# Editing an antibody Fv against acylphosphatase

Target, acylphosphatase (residues written without a prefix): MIKQIKIKVYGQVQMVMFRDSVRRQAKKLGLTGWVKNEPDDTVQIFAEGDEEGLKELVKWCYNGPVLARVDKIDVEWGEATGKFDKFKIE

Starting Fv (heavy chain H: and light chain L:, each numbered sequentially): VH: EVQLLESGGGLVQPGGSLRLSCAASGFTFSYYIMYWVRQAPGKGLEWVSSISTGGGKTYYADSVKGRFTISRDNSKNTLYLQMNSLRAEDTAVYYCAREFVAGDITTLSYWGQGTLVTVSS VL: DIQMTQSPSSLSASVGDRVTITCRASQSVEDFLNWYQQKPGKAPKLLIYAASGLQSGVPSRFSGSGSGTDFTLTISSLQPEDFATYYCQQDIEIRLTFGQGTKLEIK

Predicted starting complex, target first:
């Protein structure tokens, strides 16, 4: 089933290749959407695709790339918009 | 168009202080990691400091740690570098720079024109 | 810190020449390696990111290759506007480091 997810990642998550790593994971999982830094020192992810792929992305985000320290994530599920054809860094 | 404009450089004696500013325009400043990079006359590039988007995480080269403080004011689209206990080896052109972002949404990495700091006894 | 060593420190070449500049890292930086061009009195300009990615607006005569510790910037046919100093830079770590630079001069 095609779904939407919003993930907000807290911790030492900027300047550690988090956005690039998310893009690579999303491509591997066949997901579309975007990832960006937020002004509050967090990383925000917006992804659409198969529900199982989205669950795998959430699972990966709990650890992140090697240099990151993820303190917590907030996850919000929703209905897919179908507006994206790739996954990009914003 | 993305623009970064440094100011606050000048001539200062050893042990003195200066505050550099970098005015940003043409992009949403609060979404980008910012950097200071310096270049001594006739020398190569040296990273000085980095700051996260909200300012909560800051990093420094060992050569400046404890003497320099990076900060930002997102409401004024301005990056700062407070330089204390200046030494002759701090003499350089100081550039502010915006983080590298690659891929389909990437805006080119941008550098200001630089501001010269001269520390001379 | 990761030390970045460029070779040669300077070279002279003629318009039309193929030019190769190398960069060696003291430990693996994977593909997190960038190349910059700097002309006198100007700020650096990003040419290559992620070892081989060509930045928008950079002519296709520029190319980058390598991974791990050994990297190469190539200019396939040198143009008059390419005479400048070139820097490599790693961004695998928070503490960024640059190579010492390679000055490319007209012969």
């Amino acid at each position: 089933m095609i779904k939407q997810i919003k993930i907000k990642v807290y911790g030492q998550v900027q300047m550690v290749m988090f956005r690039d790593s998310v893009r690579r994971q999303a491509k591997k999982l066949g997901l579309t959407g975007w990832v960006k830094n937020e002004p509050d020192d967090t990383v925000q992810i917006f992804a659409e695709g198969d529900e199982e792929g989205l669950k795998e992305l959430v699972k990966w985000c709990y650890n992140g790339p090697v240099l990151a320290r993820v303190d917590k994530i907030d996850v919000e599920w929703g209905e897919a918009t179908g507006k994206f054809d790739k996954f990009k860094i914003e | 168009e993305v623009q970064l404009l440094e100011s606050g450089g000048g001539l200062v004696q050893p042990g003195g202080s200066l505050r550099l500013s970098c005015a940003a325009s043409g992009f949403t400043f609060s979404y980008y990691i910012m950097y200071w990079v310096r270049q001594a006359p006739g020398k190569g590039l040296e990273w000085v400091s980095s700051i996260s988007t909200g300012g909560g995480k800051t990093y420094y080269a060992d050569s400046v740690k404890g003497r320099f403080t990076i900060s930002r004011d997102n409401s004024k689209n301005t990056l700062y570098l407070q330089m204390n206990s200046l030494r002759a080896e701090d003499t350089a052109v100081y550039y502010c720079a915006r983080e590298f972002v690659a891929g389909d949404i990437t805006t080119l990495s941008y550098w200001g024109q630089g501001t010269l700091v001269t520390v001379s006894s | 810190d990761i030390q970045m060593t460029q070779s040669p420190s300077s070279l002279s070449a003629s318009v039309g020449d193929r030019v190769t500049i190398t960069c060696r890292a003291s430990q693996s930086v994977e593909d997190f390696l960038n190349w910059y061009q700097q002309k006198p009195g100007k700020a650096p300009k990003l040419l290559i990111y992620a070892a081989s990615g060509l930045q928008s607006g950079v002519p296709s005569r520029f190319s980058g290759s390598g991974s791990g510790t050994d990297f190469t910037l190539t200019i396939s046919s040198l143009q008059p506007e390419d005479f400048a100093t070139y820097y490599c830079q790693q961004d695998i770590e928070i503490r960024l480091t640059f190579g010492q630079g390679t000055k490319l001069e007209i012969k």

All structures and binding outcomes here are computed predictions, not experimental measurements.

## Around target D41 and M17

The first variant is H:G55->K, at a CDR-H2 glycine that only grazes D41. Predicted binding worsens sharply, and the complex cannot be modelled reliably. The loop probably needs glycine's small size or backbone freedom here, whatever attraction a lysine might offer D41.

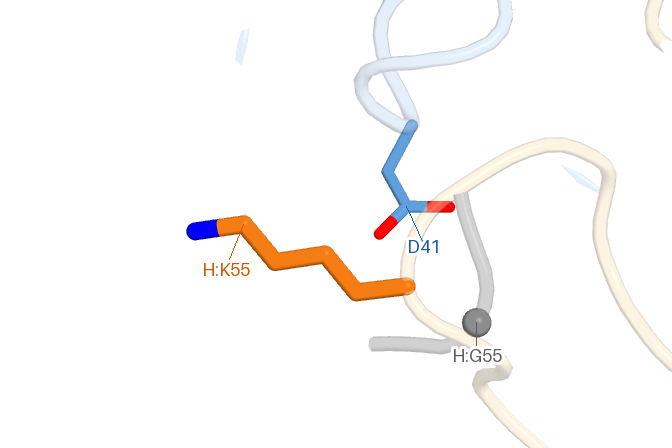
H:G55->K beside target D41, with the old residue gray, the new side chain orange and target residues blue. Each close-up shows one of several predicted models, with close polar atoms joined by dashes; the discussion ignores those that don't recur across predictions.

L:D91->N changes a CDR-L3 aspartate in faint contact with M17. This variant is predicted to bind more favorably than the starting Fv, and it becomes the working design. The asparagine touches M17 just as faintly, so contacts do not explain the gain. Removing a charge near a nonpolar side chain may lower the cost of shedding water.

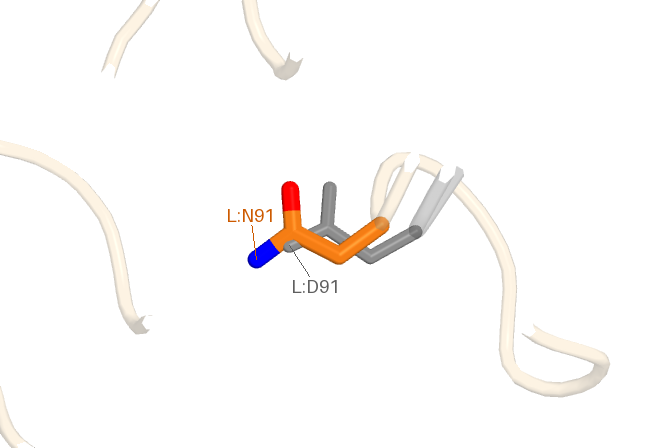
L:D91->N, with no target residue near enough to draw.

## The P39 loop and the helix carrying R23 and R24

Next is H:S30->V + H:T106->N + L:D31->Y + L:I94->M. H:S30 rests against P39, and L:D31 forms a salt bridge with R24. H:T106 skims R19 and D20, while L:I94 skims Q12, M15 and V16. In a word, the prediction is worse. H:V30 keeps P39, H:N106 grazes M15 and L:M94 meets V16, but H:T53 loses N37. L:Y31 trades the salt bridge for a hydrogen bond to D20, plausibly a poor exchange.

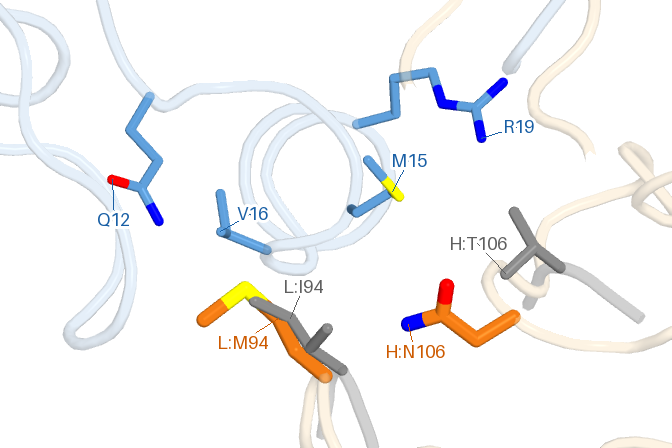
L:I94->M and H:T106->N near target Q12, M15, V16 and R19.

H:T53->I + H:D104->R + L:E30->W replaces a threonine hydrogen-bonded to Q14 and the E38 backbone, plus acids paired with R23 and R24, respectively. Modelled binding worsens greatly, and no dependable pose emerges. Isoleucine lacks the hydroxyl, arginine reverses the charge facing R23, and tryptophan cannot form a salt bridge. Any of these could be responsible.

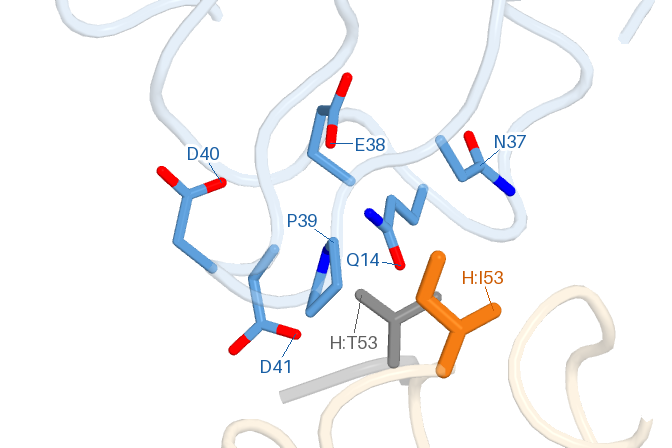
H:T53->I among target Q14, N37, E38, P39 and D41.

In H:I33->S + H:S52->Y + H:G55->R + H:I105->T, the old H:I33 lies against M15, H:S52 and the H:G55 backbone hydrogen-bond to D41, and H:I105 brushes D20. In the modelled complex, the variant binds far less favorably than the working design. Its placement is too uncertain to show contacts. Arginine at H:55 may repeat the lysine problem, and tyrosine may add crowding around D41.

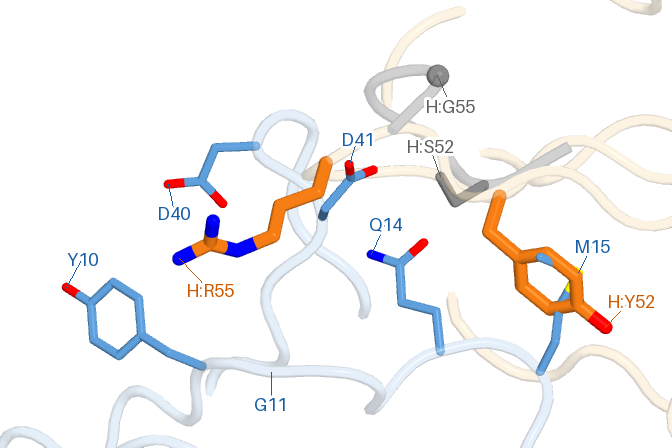
H:S52->Y and H:G55->R laid onto the earlier design's pose, near target Q14, M15 and D41.

H:Y31->S + H:Y35->M + H:G56->A + H:G103->S removes one tyrosine resting on P39 and another grazing M15, along with glycines whose backbones bond to D41 and R23. Summed up briefly, the prediction is much worse. H:A56 keeps its bond, but H:S31 only brushes N37, and H:M35 and H:S103 have no lasting partner. H:D104 also loses its R23 salt bridge. Lost ring packing and a loosened CDR-H3 are both plausible causes.

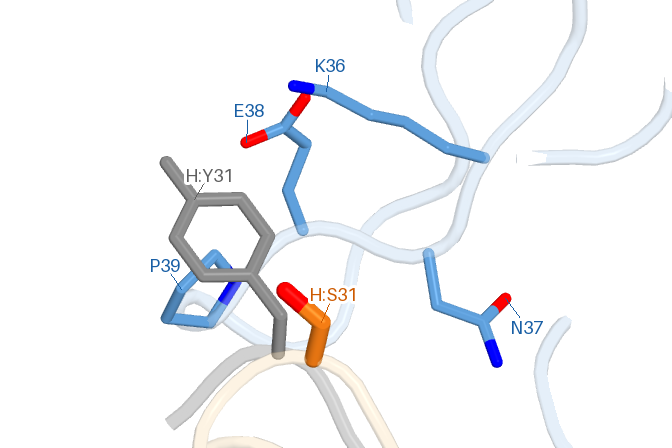
H:Y31->S beside target K36, N37, E38 and P39.

## The Q12 to V16 loop

H:Y31->E + H:I33->W + L:I94->A alters, in turn, the packing against P39, the packing against M15, and light contacts with Q12, M15 and V16. Expected binding worsens severely. Without a trustworthy pose the cause stays open, though tryptophan may be too large beside M15, and glutamate offers proline no aromatic face.

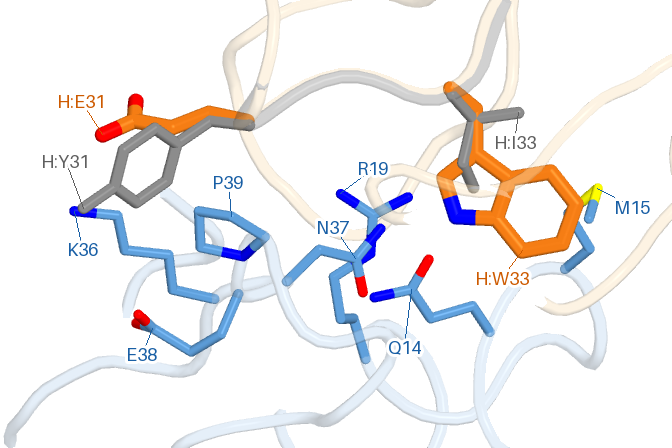
H:I33->W and H:Y31->E laid onto the earlier design's pose, near target M15, N37 and P39.

L:I94->Y alone replaces the isoleucine skimming Q12, M15 and V16. The variant is predicted to bind about as favorably as the working design, which stays unchanged. The tyrosine just reaches M15. Nearby, H:S52 gains Q14 and H:K57 gains M15, while H:T53 loses N37 and H:Y59 loses its hydrogen bond to Q12. These shifts may cancel.

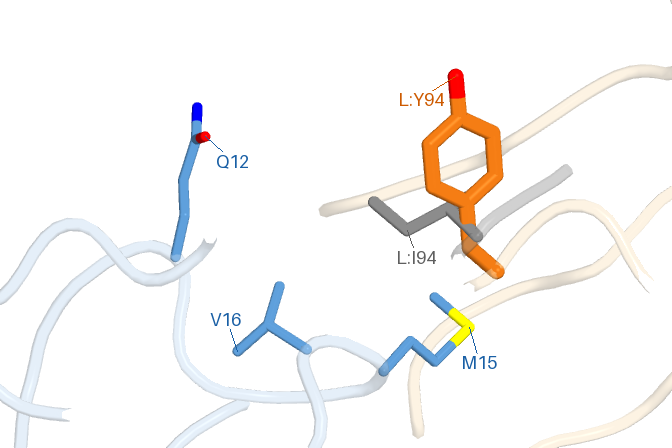
L:I94->Y near target Q12, M15 and V16.

In H:S50->T + H:K57->Q + H:V101->Q + H:I105->N, the old H:K57 leans on Q12 and H:V101 on I89, while H:S50 grazes M15 and H:I105 grazes D20. The computed verdict, in a word, is worse. H:T50 closes on M15, H:Q57 adds a bond to the G11 backbone, H:Q101 shifts to E90, and H:N105 meets M17. H:T53 again loses N37, and H:Y59 its Q12 bond. The new contacts may not repay the cost of drawing polar groups out of water.

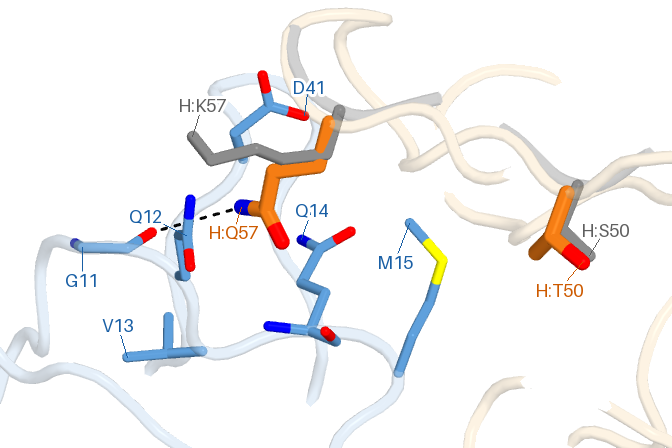
H:K57->Q and H:S50->T near target G11, Q12 and M15.

H:S30->A + H:A102->D + L:I94->Y edits the serine against P39, an alanine without a stable partner, and the isoleucine skimming Q12, M15 and V16. Predicted binding improves, and all three edits join the working design. H:A30 keeps P39, L:Y94 grazes M15, and H:D102 remains unengaged. H:S52 gains Q14, H:K57 moves from Q12 to M15, H:Y59 loses its Q12 bond, and H:G103 bonds backbone to backbone with I89. Since L:I94->Y alone is predicted to be neutral, the gain likely needs at least one heavy-chain edit, perhaps through repositioning CDR-H3.

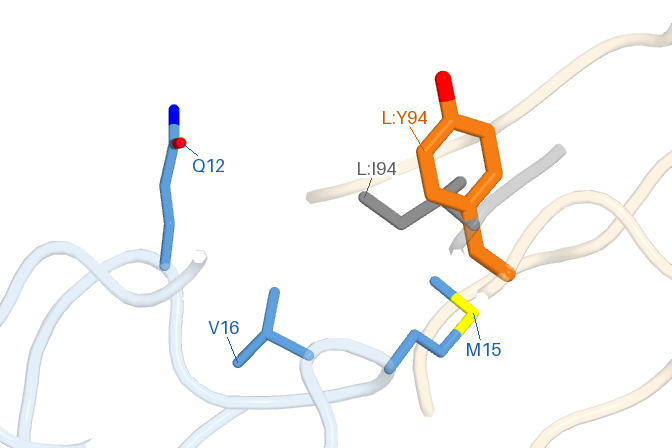
L:I94->Y in the combined variant, beside target Q12, M15 and V16.

## The flanks at G11 and I89

H:G56->S + H:K57->Y + H:V101->T changes a glycine bonded to D41, the lysine on M15, and a valine against I89 and E90. In computed binding, this variant roughly matches the working design, and it is not kept. H:S56 adds a side-chain bond to D41. H:Y57 lies across G11, Q12 and D41, bonding to the G11 backbone and R69, and H:Y59 regains Q12. Meanwhile H:T101 keeps only I89, and H:S52 loses Q14. The added hydrogen bonds may merely replace bonds to water.

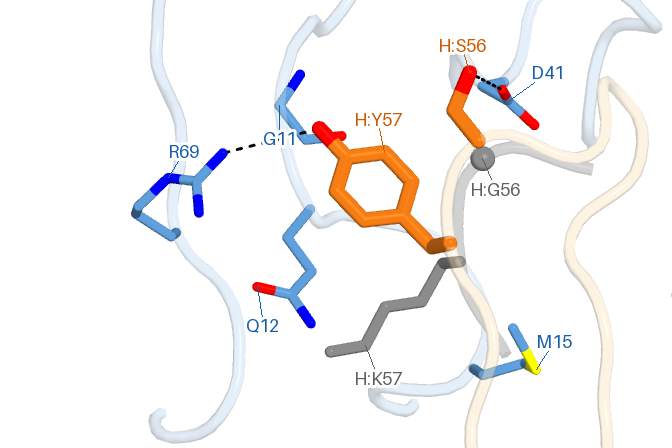
H:K57->Y and H:G56->S near target G11, Q12, D41 and R69.

H:V101->Y + H:D104->W + L:F32->K replaces that same valine, an aspartate holding R23 and paired with K86, and a phenylalanine against M17 and D20. The prediction, in one word, is worse. Both new aromatics make only glancing contacts, and H:G103 loses its I89 bond. L:K32 still meets M17 but brings positive charge near R24. Repulsion and the lost salt bridge probably both contribute.

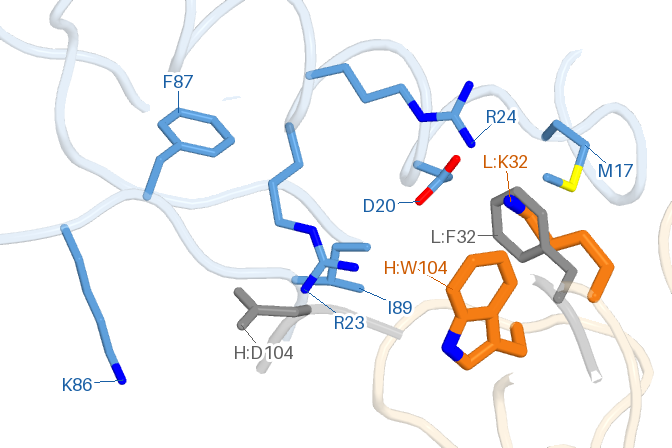
L:F32->K and H:D104->W near target M17, R23, R24 and K86.

## The side chains around M15

H:Y31->N + H:I33->F + H:Y59->V edits the tyrosine on P39 and two residues against M15. Computed binding worsens greatly. H:F33 spreads across Q14, M15 and N37, but H:N31 and H:V59 scarcely reach their old partners. H:S52 gains M15 and L:Y94 gains M17, while H:T53 loses P39 and H:V101 loses I89 and E90. The phenylalanine may wedge the surfaces apart while the smaller replacements leave gaps.

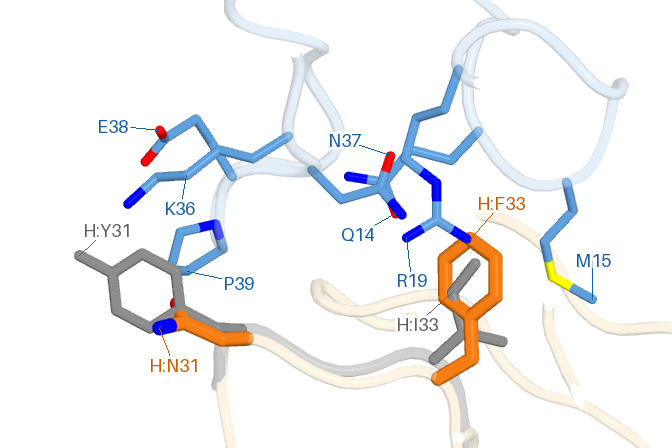
H:I33->F and H:Y31->N near target Q14, M15, N37 and P39.

In H:I33->A + H:K57->Y + H:T106->D + H:L108->D, the old H:I33 and H:K57 both touch M15, H:T106 brushes R19, D20 and I89, and H:L108 has no lasting contact. The variant is predicted to bind more favorably than the working design and replaces it. H:A33 retains M15, and H:Y57 again covers G11, Q12 and D41 and bonds to the G11 backbone. Neither new aspartate holds the target. H:S50 closes on M15 and H:E99 bonds to N37, although H:D102 nears the like-charged D20, H:S52 loses Q14 and H:V101 loosens. Alanine may let M15 settle deeper, but no single edit can take the credit.

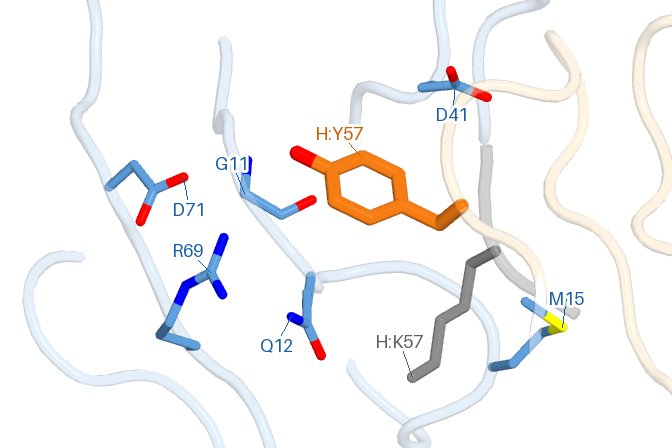
H:K57->Y beside target G11, Q12, M15 and D41.

H:Y59->H changes a ring that rests against M15. In a word, the prediction is neutral, and the tyrosine stays. Histidine exchanges that packing for a hydrogen bond to Q12, apparently an even trade.

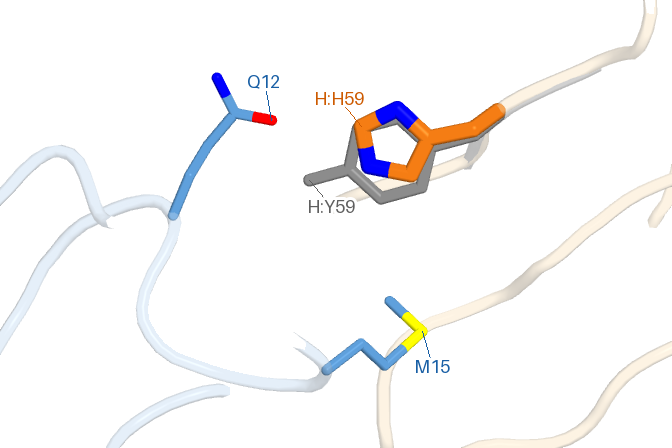
H:Y59->H near target Q12 and M15.

## CDR-H2 and CDR-H3

H:Y35->L + H:G55->N + H:V101->D + H:D102->Q edits a tyrosine now against M15, a glycine bonded to D41, a valine grazing R19 and I89, and an aspartate now paired with R23. Predicted binding worsens. H:L35 loses M15, though H:E99 gains it, and H:N55 only brushes D41. H:D101 pairs with R19 but sits near the like-charged D20, while H:Q102 meets M17 and D20 and bonds to R24. The R23 salt bridges from both H:102 and H:104 disappear, and the combined losses probably outweigh the gains.

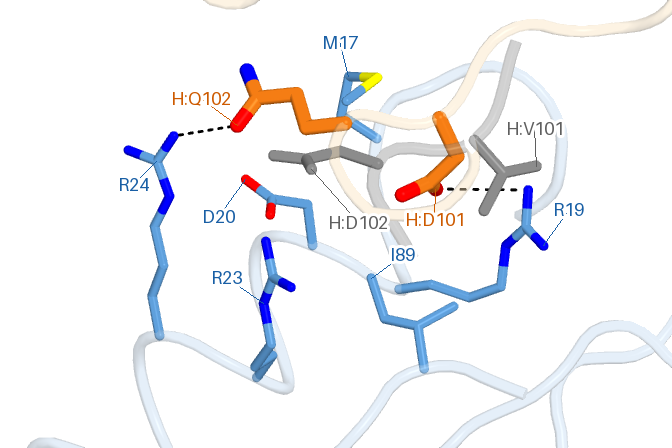
H:D102->Q and H:V101->D near target R19, D20, R23 and R24.

H:S52->A removes a hydroxyl that hydrogen-bonds to D41. In the modelled complex, this variant binds about as well as the working design, so serine remains. Alanine sits against D41, and H:D104 gains a bond to the I89 backbone. The hydroxyl seems dispensable, perhaps because the loop's backbone already satisfies D41.

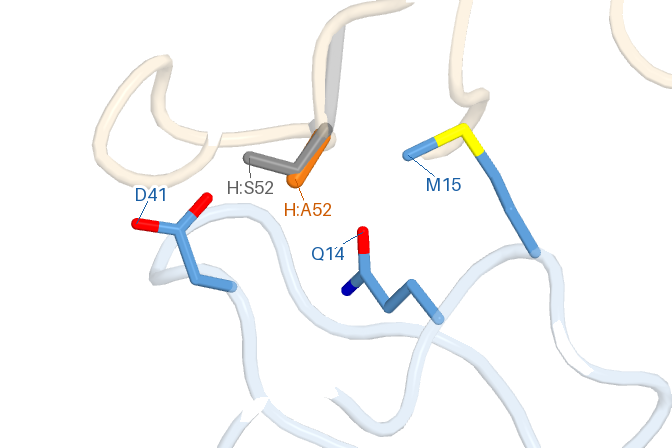
H:S52->A near target Q14, M15 and D41.

H:A33->F + H:Y35->V + H:T53->Y + H:D102->Q changes two M15 contacts, the threonine bonded to Q14 and the E38 and D41 backbones, and a partner of R23. Put briefly, the prediction is far worse. H:F33 keeps M15, but H:V35 and H:S50 lose it. H:Y53 bonds to N37 while giving up P39 and the threonine's side-chain bonds, and H:Q102 merely grazes M17 and D20. H:E99 loses N37 and R19, which pairs with H:D104 instead. The larger rings likely disturb a closely fitted polar network.

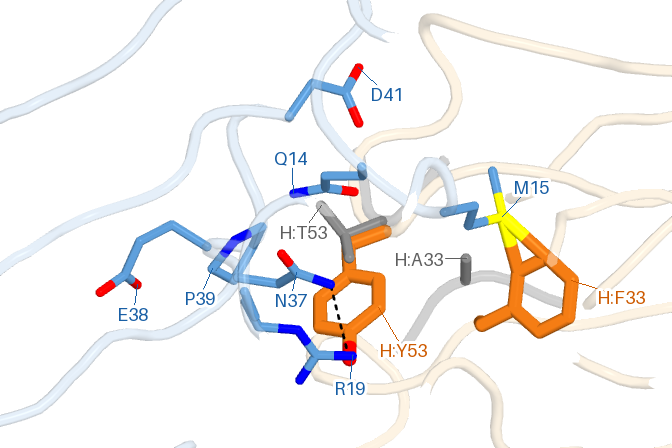
H:T53->Y and H:A33->F near target Q14, M15, N37 and P39.

## The whole interface

The best design carries H:S30->A + H:I33->A + H:K57->Y + H:A102->D + H:T106->D + H:L108->D + L:D91->N + L:I94->Y. It is predicted to bind far better than the starting Fv, with a confidently modelled interface.

Final sequence: VH: EVQLLESGGGLVQPGGSLRLSCAASGFTFAYYAMYWVRQAPGKGLEWVSSISTGGGYTYYADSVKGRFTISRDNSKNTLYLQMNSLRAEDTAVYYCAREFVDGDIDTDSYWGQGTLVTVSS VL: DIQMTQSPSSLSASVGDRVTITCRASQSVEDFLNWYQQKPGKAPKLLIYAASGLQSGVPSRFSGSGSGTDFTLTISSLQPEDFATYYCQQNIEYRLTFGQGTKLEIK

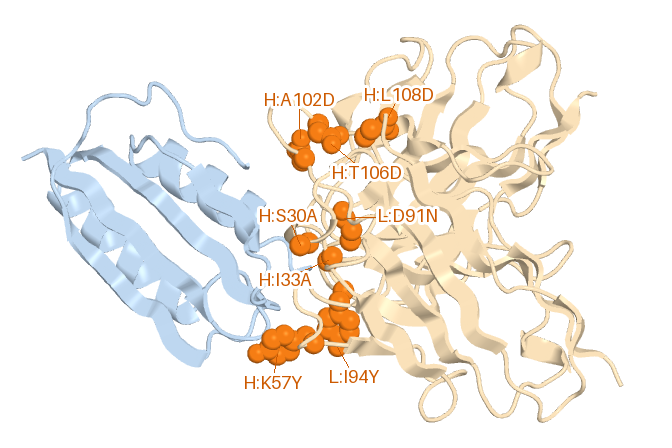
The final complex, with the target pale blue, the binder pale orange and side chains that differ from the start as orange spheres.

The predictions favor a compact CDR-H2, with threonine at H:53 bonding to Q14 and the target backbone, and the backbone of H:G54 to H:G56 holding D41. Glycine at H:55 has the most direct support, whereas H:52 tolerates alanine. Around M15, they favor alanine at H:33, tyrosine at H:35, and tyrosine or histidine at H:59. Tyrosines at H:31 and H:57 cover P39 and the G11 edge.

Along the target's helix, the predictions favor acids facing arginines: H:E99 with R19, H:D102 and H:D104 with R23, and L:D31 with R24. Near M17 they prefer uncharged residues, such as L:F32 and L:N91.

They disfavor long basic side chains at H:55, large rings at H:33, bulkier replacements for H:T53, loss of the H:31 or H:35 ring, and positive charge facing R23 or R24. Most of these preferences come from grouped edits, so the overall pattern is firmer than any one position's share in it.